A glutamate on one helix of the target, a DUF5133 domain-containing protein from Streptomyces, meets a tryptophan, an arginine and a tyrosine from the starting antibody Fv.

Target: MLMANPATLRNLVKRYESLRSAHARLGTSESSRRLEDVSYTLCVTTGTRTVPDALAAAAARLGAVPSAGPLGTSAGPAEVQLTA

Starting design: VH: QVQLVQSGAEVKKPGSSVKVSCKASGGDFSKYPISWVRQAPGQGLEYLGWIWANFGLTKYNEKFKGRVTITADKSTSTAYMELSSLRSEDTAVYYCARGKRTGGYYELLAYWGQGTMVTVSS VL: DVVMTQSPLSLPVTLGQPASISCRSSQSLLGSSGYTYLYWFQQRPGQSPRRLIYKVSNRDSGVPDRFSGSGSGTDFTLKISRVEAEDVGVYYCMQSSRGPPTFGQGTKLEIK

Predicted complex (target, then binder):
Amino acid sequence: MLMANPATLRNLVKRYESLRSAHARLGTSESSRRLEDVSYTLCVTTGTRTVPDALAAAAARLGAVPSAGPLGTSAGPAEVQLTA
Amino acid sequence: QVQLVQSGAEVKKPGSSVKVSCKASGGDFSKYPISWVRQAPGQGLEYLGWIWANFGLTKYNEKFKGRVTITADKSTSTAYMELSSLRSEDTAVYYCARGKRTGGYYELLAYWGQGTMVTVSS
Amino acid sequence: DVVMTQSPLSLPVTLGQPASISCRSSQSLLGSSGYTYLYWFQQRPGQSPRRLIYKVSNRDSGVPDRFSGSGSGTDFTLKISRVEAEDVGVYYCMQSSRGPPTFGQGTKLEIK
């Protein structure tokens, strides 16, 4: 299990959110590819198979759940497509 | 084998709405974007938009913004396209299409449904 | 939106002879990652489109090697080295490098 330091993990989550937002805006094959790449890295870094699980694991490791369980923004909508 | 099976033909009056379904089999459809493309009789292809349930994202062609809604139901592996405020120029065959990972990346429009004819007439 | 212009719009060809279809975009399709997202589709009469070529020159699985794609920037070509009867249909180029995906007008290939 790879254990990224908190700063690296925090930056990766920010990068994911930025690229997801960019793909929502642009909807191109370029923005799709970049979102796929960061999502793969996020899943590998957190030891998970899907983006929703990766985001939940990241939140737990970063202490973004200091109270009675902040809710995820919704059911995590994304699943990482791993290269075969 | 990936299959996309669409709902049957529809005849609609101007001003109404139509909702076309696209049931996917042969894999987890939420991992891939489902696109919608239409073709008016004797005309070329026109892209409407897509949904990528894995990322919770939808994107519409601005030409159709406000009239088209694309949704998905993961439990039934079915995507939907709803077009509102129908006009005669919306008469077309409506296709769903799924992407495919090729060379490690997603590539658009690899698998196509059989098409759904929507006729808008008074 | 990027305008995709095909030529010719109608292409009568003798069986066994080559065919060439041009597609020109109103903007460069070269992306910042170095990839060009230019696709070719075949649509036989009464059928759904079928993807033939992705990213300019890559054949999809099951596509005969008589089909080849080439080009860069704004100018792209689909070639069929020896036209066969099953090649009859309309061919579309499409880009997804810029804004919404957009298609060319189509090229109708017929056997004369």

All structures and effects on binding here are computed rather than measured. Numbering is sequential along each chain, and antibody residues are marked heavy-chain or light-chain.

That glutamate is target Glu36. The heavy chain also covers target Tyr16, Arg20 and Leu35, while the light chain lies against target Ser29 and Glu30. Each trial modifies the baseline, the best design so far.

## Trial 1

Problem: What happens with histidine in place of heavy-chain Lys31 and tyrosine in place of heavy-chain Phe55?

Solution: Predicted binding is reduced, and the baseline stays. Heavy-chain Lys31 has no stable contact, whereas heavy-chain Phe55, in CDR-H2, rests against target Tyr16, Leu35, Ser39 and Val51. A hydroxyl may suit this largely nonpolar patch poorly, but the variant cannot be placed reliably.

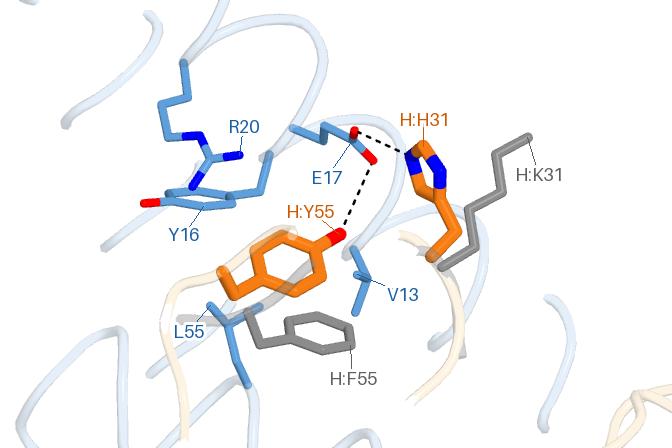
Heavy-chain Tyr55 and His31, with target Tyr16, Glu17 and Arg20; old side chains are gray, new ones orange and target residues blue. Dashes in these pictures mark polar contacts in a single prediction; a bond that most other predictions lack is treated as absent in the text.

## Trial 2

Problem: How does the design fare with asparagine in place of heavy-chain Trp50 and threonine in place of heavy-chain Tyr106?

Solution: Predicted binding is greatly improved, and both substitutions enter the baseline. In CDR-H3, threonine keeps the backbone hydrogen bond to target Glu36 and replaces ring packing with a side-chain hydrogen bond, a natural pairing of hydroxyl and carboxylate. Heavy-chain positions 50 and 52 stop packing against target His23, while heavy-chain Asn54 gains contact with target Val51. The new bond, the reduced bulk or both may be responsible.

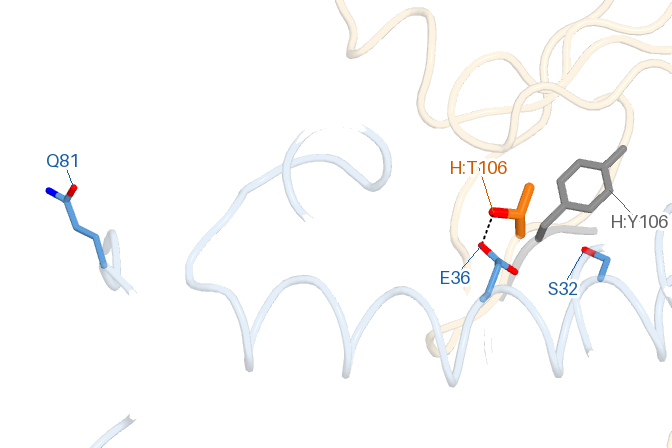
Threonine in place of heavy-chain Tyr106, with target Ser32 and Glu36.

## Trial 3

Problem: What follows from arginine in place of both heavy-chain Lys31 and heavy-chain Lys59?

Solution: Predicted binding is essentially unchanged, so neither is kept. Heavy-chain position 31 still lacks a steady partner. Heavy-chain Lys59 hydrogen-bonds to the backbone of target Ala24 and Arg25. Arginine loses the latter bond but adds packing against target Ala24, plausibly an even exchange.

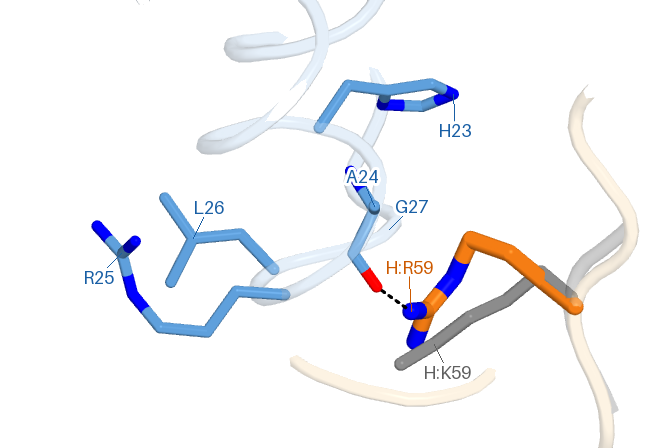
Arginine in place of heavy-chain Lys59, with target Ala24, Arg25 and Gly27.

## Trial 4

Problem: What is the effect of threonine in place of light-chain Ser33 and aspartate in place of light-chain Ser96?

Solution: Predicted binding is sharply reduced, and the baseline holds. The serines hydrogen-bond to target Glu30 and Ser29, respectively. Added branching or charge could disturb these bonds, though no dependable structure shows how.

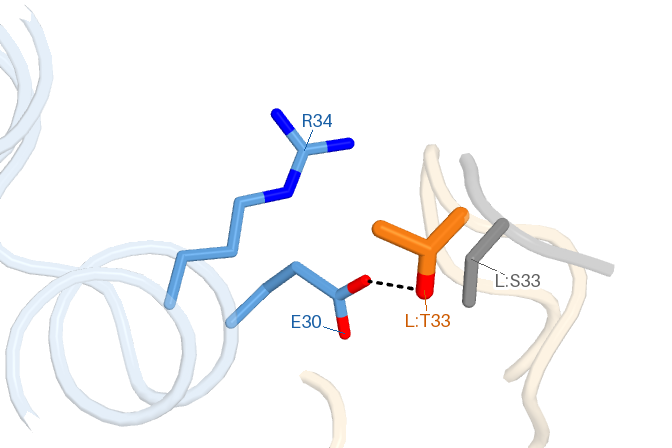
Threonine in place of light-chain Ser33, with target Glu30 and Arg34.

## Trial 5

Problem: What comes of methionine in place of heavy-chain Asn54 and serine in place of light-chain Gly31?

Solution: Predicted binding is improved, and both substitutions carry forward. In CDR-L1, glycine only grazes target Glu30, whereas serine packs against it and donates a hydrogen bond. Light-chain Tyr37 gains a bond to the same glutamate. Methionine keeps the packing against target Val51 but gives up asparagine's bond to its backbone. The additions around target Glu30 may outweigh this and other losses, including the bond from light-chain Tyr35 to target Arg33.

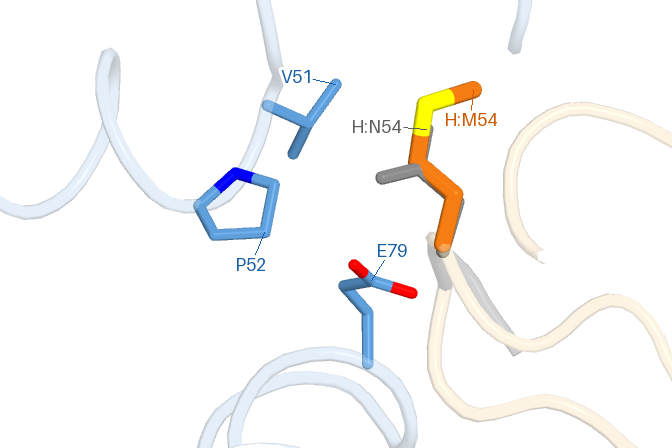
Methionine in place of heavy-chain Asn54, with target Val51 and Pro52.

## Trial 6

Problem: What results from lysine in place of heavy-chain Tyr105 and leucine in place of light-chain Ser97?

Solution: The pair leaves predicted binding much reduced and is dropped. Tyrosine lies against target Arg33 and Asp37, hydrogen-bonding to the latter. Lysine loses the aspartate contacts and brings positive charge beside the arginine, a likely source of repulsion. Light-chain position 97 stays at the fringe of the interface.

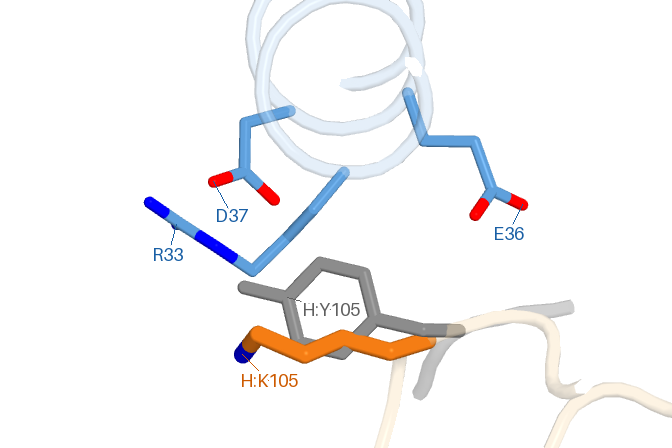
Lysine in place of heavy-chain Tyr105, with target Arg33, Glu36 and Asp37.

## Trial 7

Problem: How does the baseline respond to isoleucine in place of heavy-chain Thr106 and methionine in place of light-chain Ser96?

Solution: With predicted binding greatly reduced, neither is retained. The original hydroxyls bond to target Glu36 and Ser29, respectively. Neither new side chain can donate a hydrogen bond, which may explain the result, although the new arrangement is uncertain.

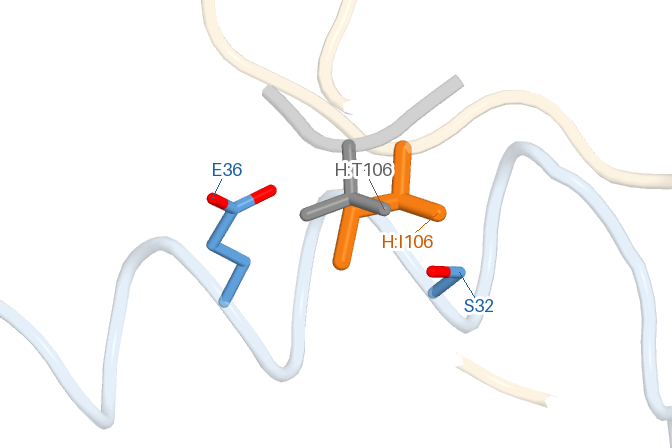
Isoleucine in place of heavy-chain Thr106, with target Ser32 and Glu36.

## Trial 8

Problem: What happens with serine in place of heavy-chain Phe55 and tryptophan in place of heavy-chain Leu57?

Solution: Predicted binding is strongly reduced, so the baseline stands. Phenylalanine covers target Tyr16, Leu35 and Ser39, while leucine fits against target Arg20, His23 and Ala24. Serine may be too small and tryptophan too bulky, but there is no trustworthy pose to confirm either idea.

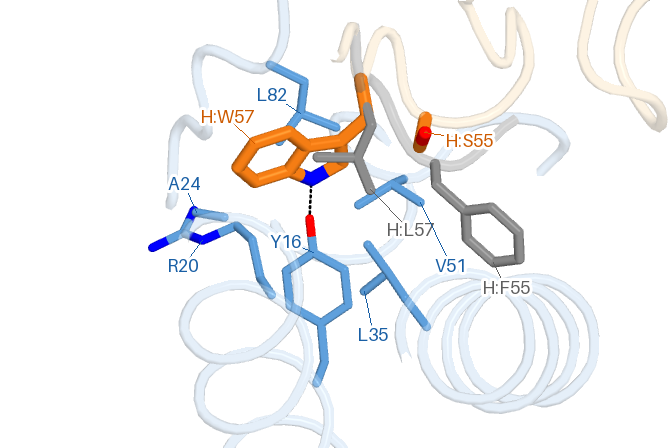
Heavy-chain Ser55 and Trp57, with target Tyr16, Arg20, Ala24 and Leu35.

## Trial 9

Problem: What follows from aspartate in place of light-chain Ser33 and tyrosine in place of light-chain Ser96?

Solution: Predicted binding is reduced by a wide margin, and both are discarded. Aspartate gains a salt bridge to target Arg33 but trades a hydrogen bond to target Glu30 for a close approach of like charges. Tyrosine spreads over target Gly27 through Ser29, keeping backbone bonding but losing serine's side-chain bond. The antibody shifts, and heavy-chain Phe55 leaves target Tyr16. Repulsion and crowding may both contribute.

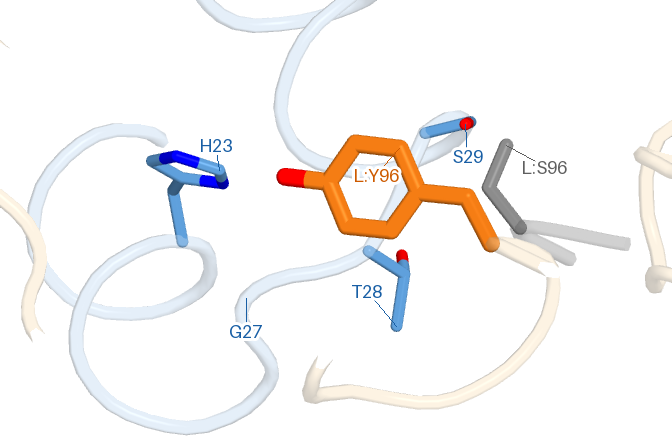
Tyrosine in place of light-chain Ser96, with target Gly27, Thr28 and Ser29.

## Trial 10

Problem: What is the effect of serine in place of heavy-chain Phe55 and threonine in place of light-chain Ser31?

Solution: The variant shows greatly reduced predicted binding and is set aside. It removes the ring covering target Tyr16 and Leu35 and adds a methyl group where serine meets target Glu30. Either could be costly, but the new contacts cannot be assigned confidently.

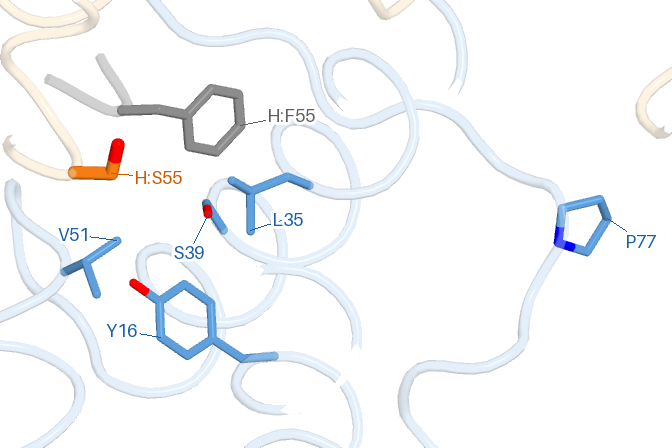
Serine in place of heavy-chain Phe55, with target Tyr16, Leu35 and Ser39.

## Trial 11

Problem: What comes of leucine in place of heavy-chain Lys59 and tyrosine in place of light-chain Ser96?

Solution: Predicted binding is steeply reduced, leaving the baseline intact. Leucine touches target His23 but cannot supply lysine's bonds to the target backbone. Tyrosine again exchanges the side-chain bond to target Ser29 for packing. The antibody moves, and heavy-chain Phe55 loses target Tyr16 and Leu35. A shift in both trials containing this tyrosine suggests that it is too large.

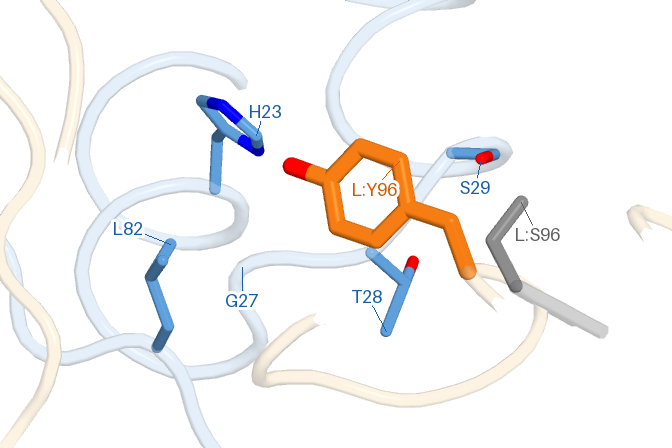
Tyrosine in place of light-chain Ser96, with target His23 and Gly27 through Ser29.

## Trial 12

Problem: How does the design fare with tyrosine in place of heavy-chain Phe55 and lysine in place of heavy-chain Thr106?

Solution: Predicted binding is greatly reduced, and neither is adopted. Lysine's charge might seem suited to target Glu36, but its length may prevent the close bond that threonine makes. Tyrosine adds polarity to the ring that covers target Leu35. Without a reliable pose, the cause remains open.

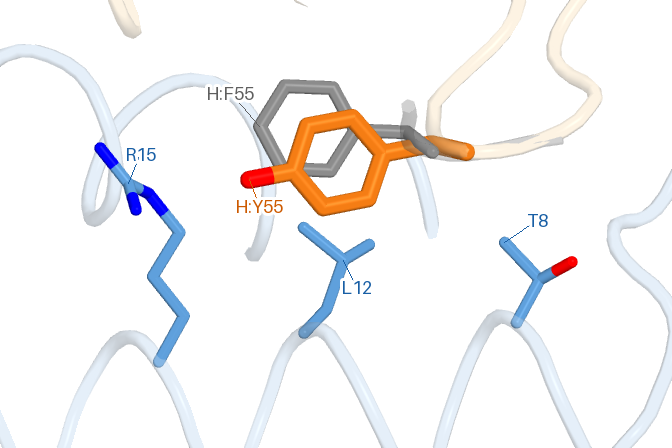
Tyrosine in place of heavy-chain Phe55, with target Thr8, Leu12 and Arg15.

## Trial 13

Problem: What results from threonine in place of light-chain Ser31 and asparagine in place of light-chain Tyr37?

Solution: Predicted binding is much reduced, and the baseline remains. Both original residues pack against and hydrogen-bond to target Glu30. Asparagine may fall short of it and threonine may crowd it, though the modelled placement is too uncertain to tell.

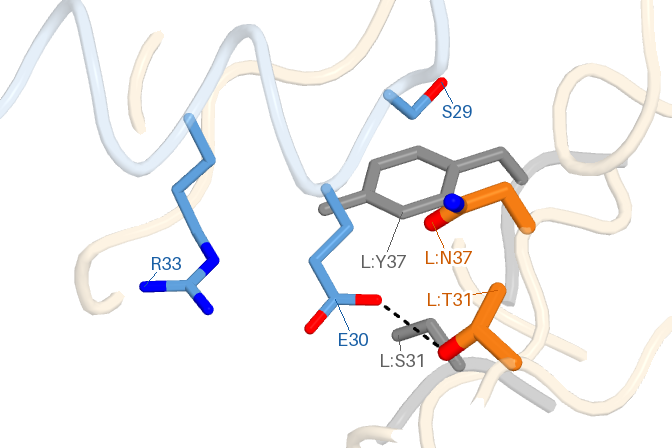
Light-chain Thr31 and Asn37, with target Ser29, Glu30 and Arg33.

## Trial 14

Problem: What happens with arginine in place of heavy-chain Leu57 and asparagine in place of light-chain Tyr37?

Solution: These leave predicted binding sharply reduced and are not kept. Arginine puts positive charge where leucine meets target Arg20, and asparagine removes the ring lying against target Ser29 and Glu30. Both are plausible penalties, but no convincing pose emerges.

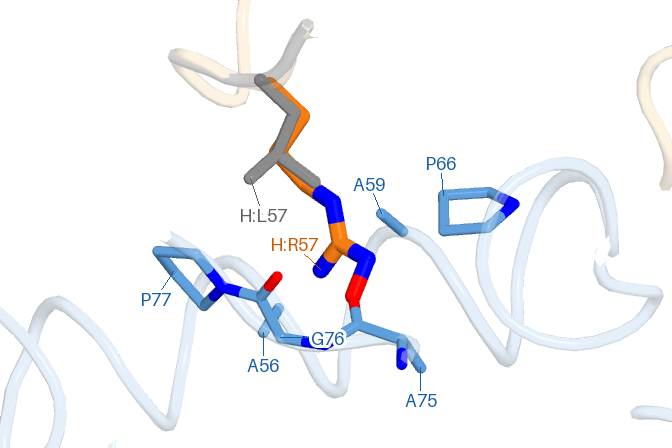
Arginine in place of heavy-chain Leu57, with target Ala56, Ala59 and Pro66.

## Trial 15

Problem: What follows from glutamine in place of heavy-chain Ala53 and asparagine in place of heavy-chain Met54?

Solution: Predicted binding is about unchanged, so the baseline stays. Heavy-chain position 53 makes no lasting contact either way. Asparagine packs against target Val51, as methionine does, and restores the bond to its backbone. This hints that light-chain Ser31 supplies the gain in trial 5, although the accompanying glutamine prevents a clean comparison.

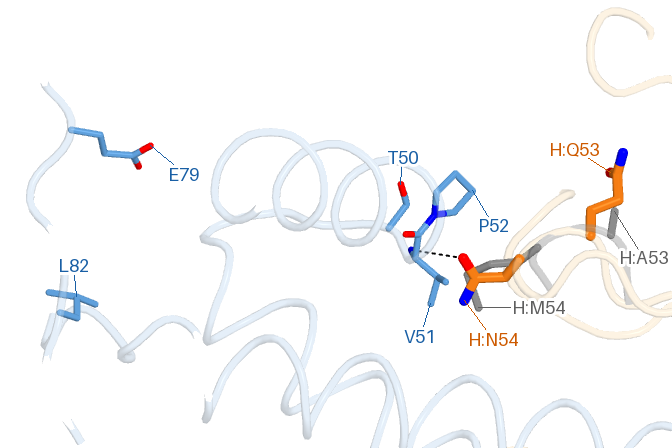
Heavy-chain Gln53 and Asn54, with target Thr50, Val51 and Pro52.

## Trial 16

Problem: What is the effect of arginine in place of heavy-chain Ser30 and valine in place of light-chain Gly99?

Solution: Predicted binding is greatly reduced, and both are dropped. Neither residue at heavy-chain position 30 engages the target steadily. Glycine skims target Leu26 and Thr28, while valine packs against target Gly27 and Thr28. These contacts do not explain the loss.

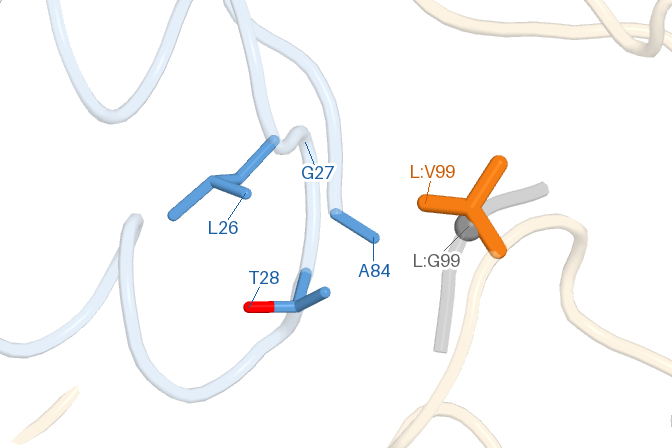
Valine in place of light-chain Gly99, with target Leu26, Gly27 and Thr28.

## What the predictions favor

The best design comes from trial 5 and carries heavy-chain Asn50, Met54 and Thr106 with light-chain Ser31. Its predicted binding is greatly improved over the start, and its interface is modelled with moderate confidence.

Final design: VH: QVQLVQSGAEVKKPGSSVKVSCKASGGDFSKYPISWVRQAPGQGLEYLGNIWAMFGLTKYNEKFKGRVTITADKSTSTAYMELSSLRSEDTAVYYCARGKRTGGYTELLAYWGQGTMVTVSS VL: DVVMTQSPLSLPVTLGQPASISCRSSQSLLSSSGYTYLYWFQQRPGQSPRRLIYKVSNRDSGVPDRFSGSGSGTDFTLKISRVEAEDVGVYYCMQSSRGPPTFGQGTKLEIK

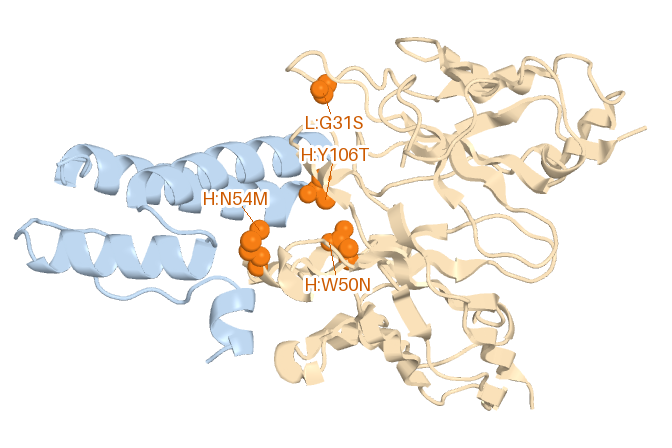
The final complex, with the target pale blue, the antibody pale orange and side chains that differ from the start as orange spheres.

Because the substitutions come in pairs, preferences at single positions are inferences. The predictions favor hydroxyl groups facing the target's acids: heavy-chain Thr106 at target Glu36, alongside a salt bridge from heavy-chain Arg101; heavy-chain Tyr105 at target Asp37; and light-chain Ser31, Ser33 and Tyr37 around target Glu30. Small, polar light-chain Ser96 suits target Ser29.

Heavy-chain Phe55 and Leu57 provide nonpolar packing along the helices. Heavy-chain position 59 appears to accept lysine or arginine as a donor to the target backbone, and heavy-chain position 54 either methionine or asparagine. The predictions disfavor like charges beside target Glu30 or Arg33, extra bulk at light-chain position 96, and replacement of heavy-chain Phe55 or light-chain Tyr37.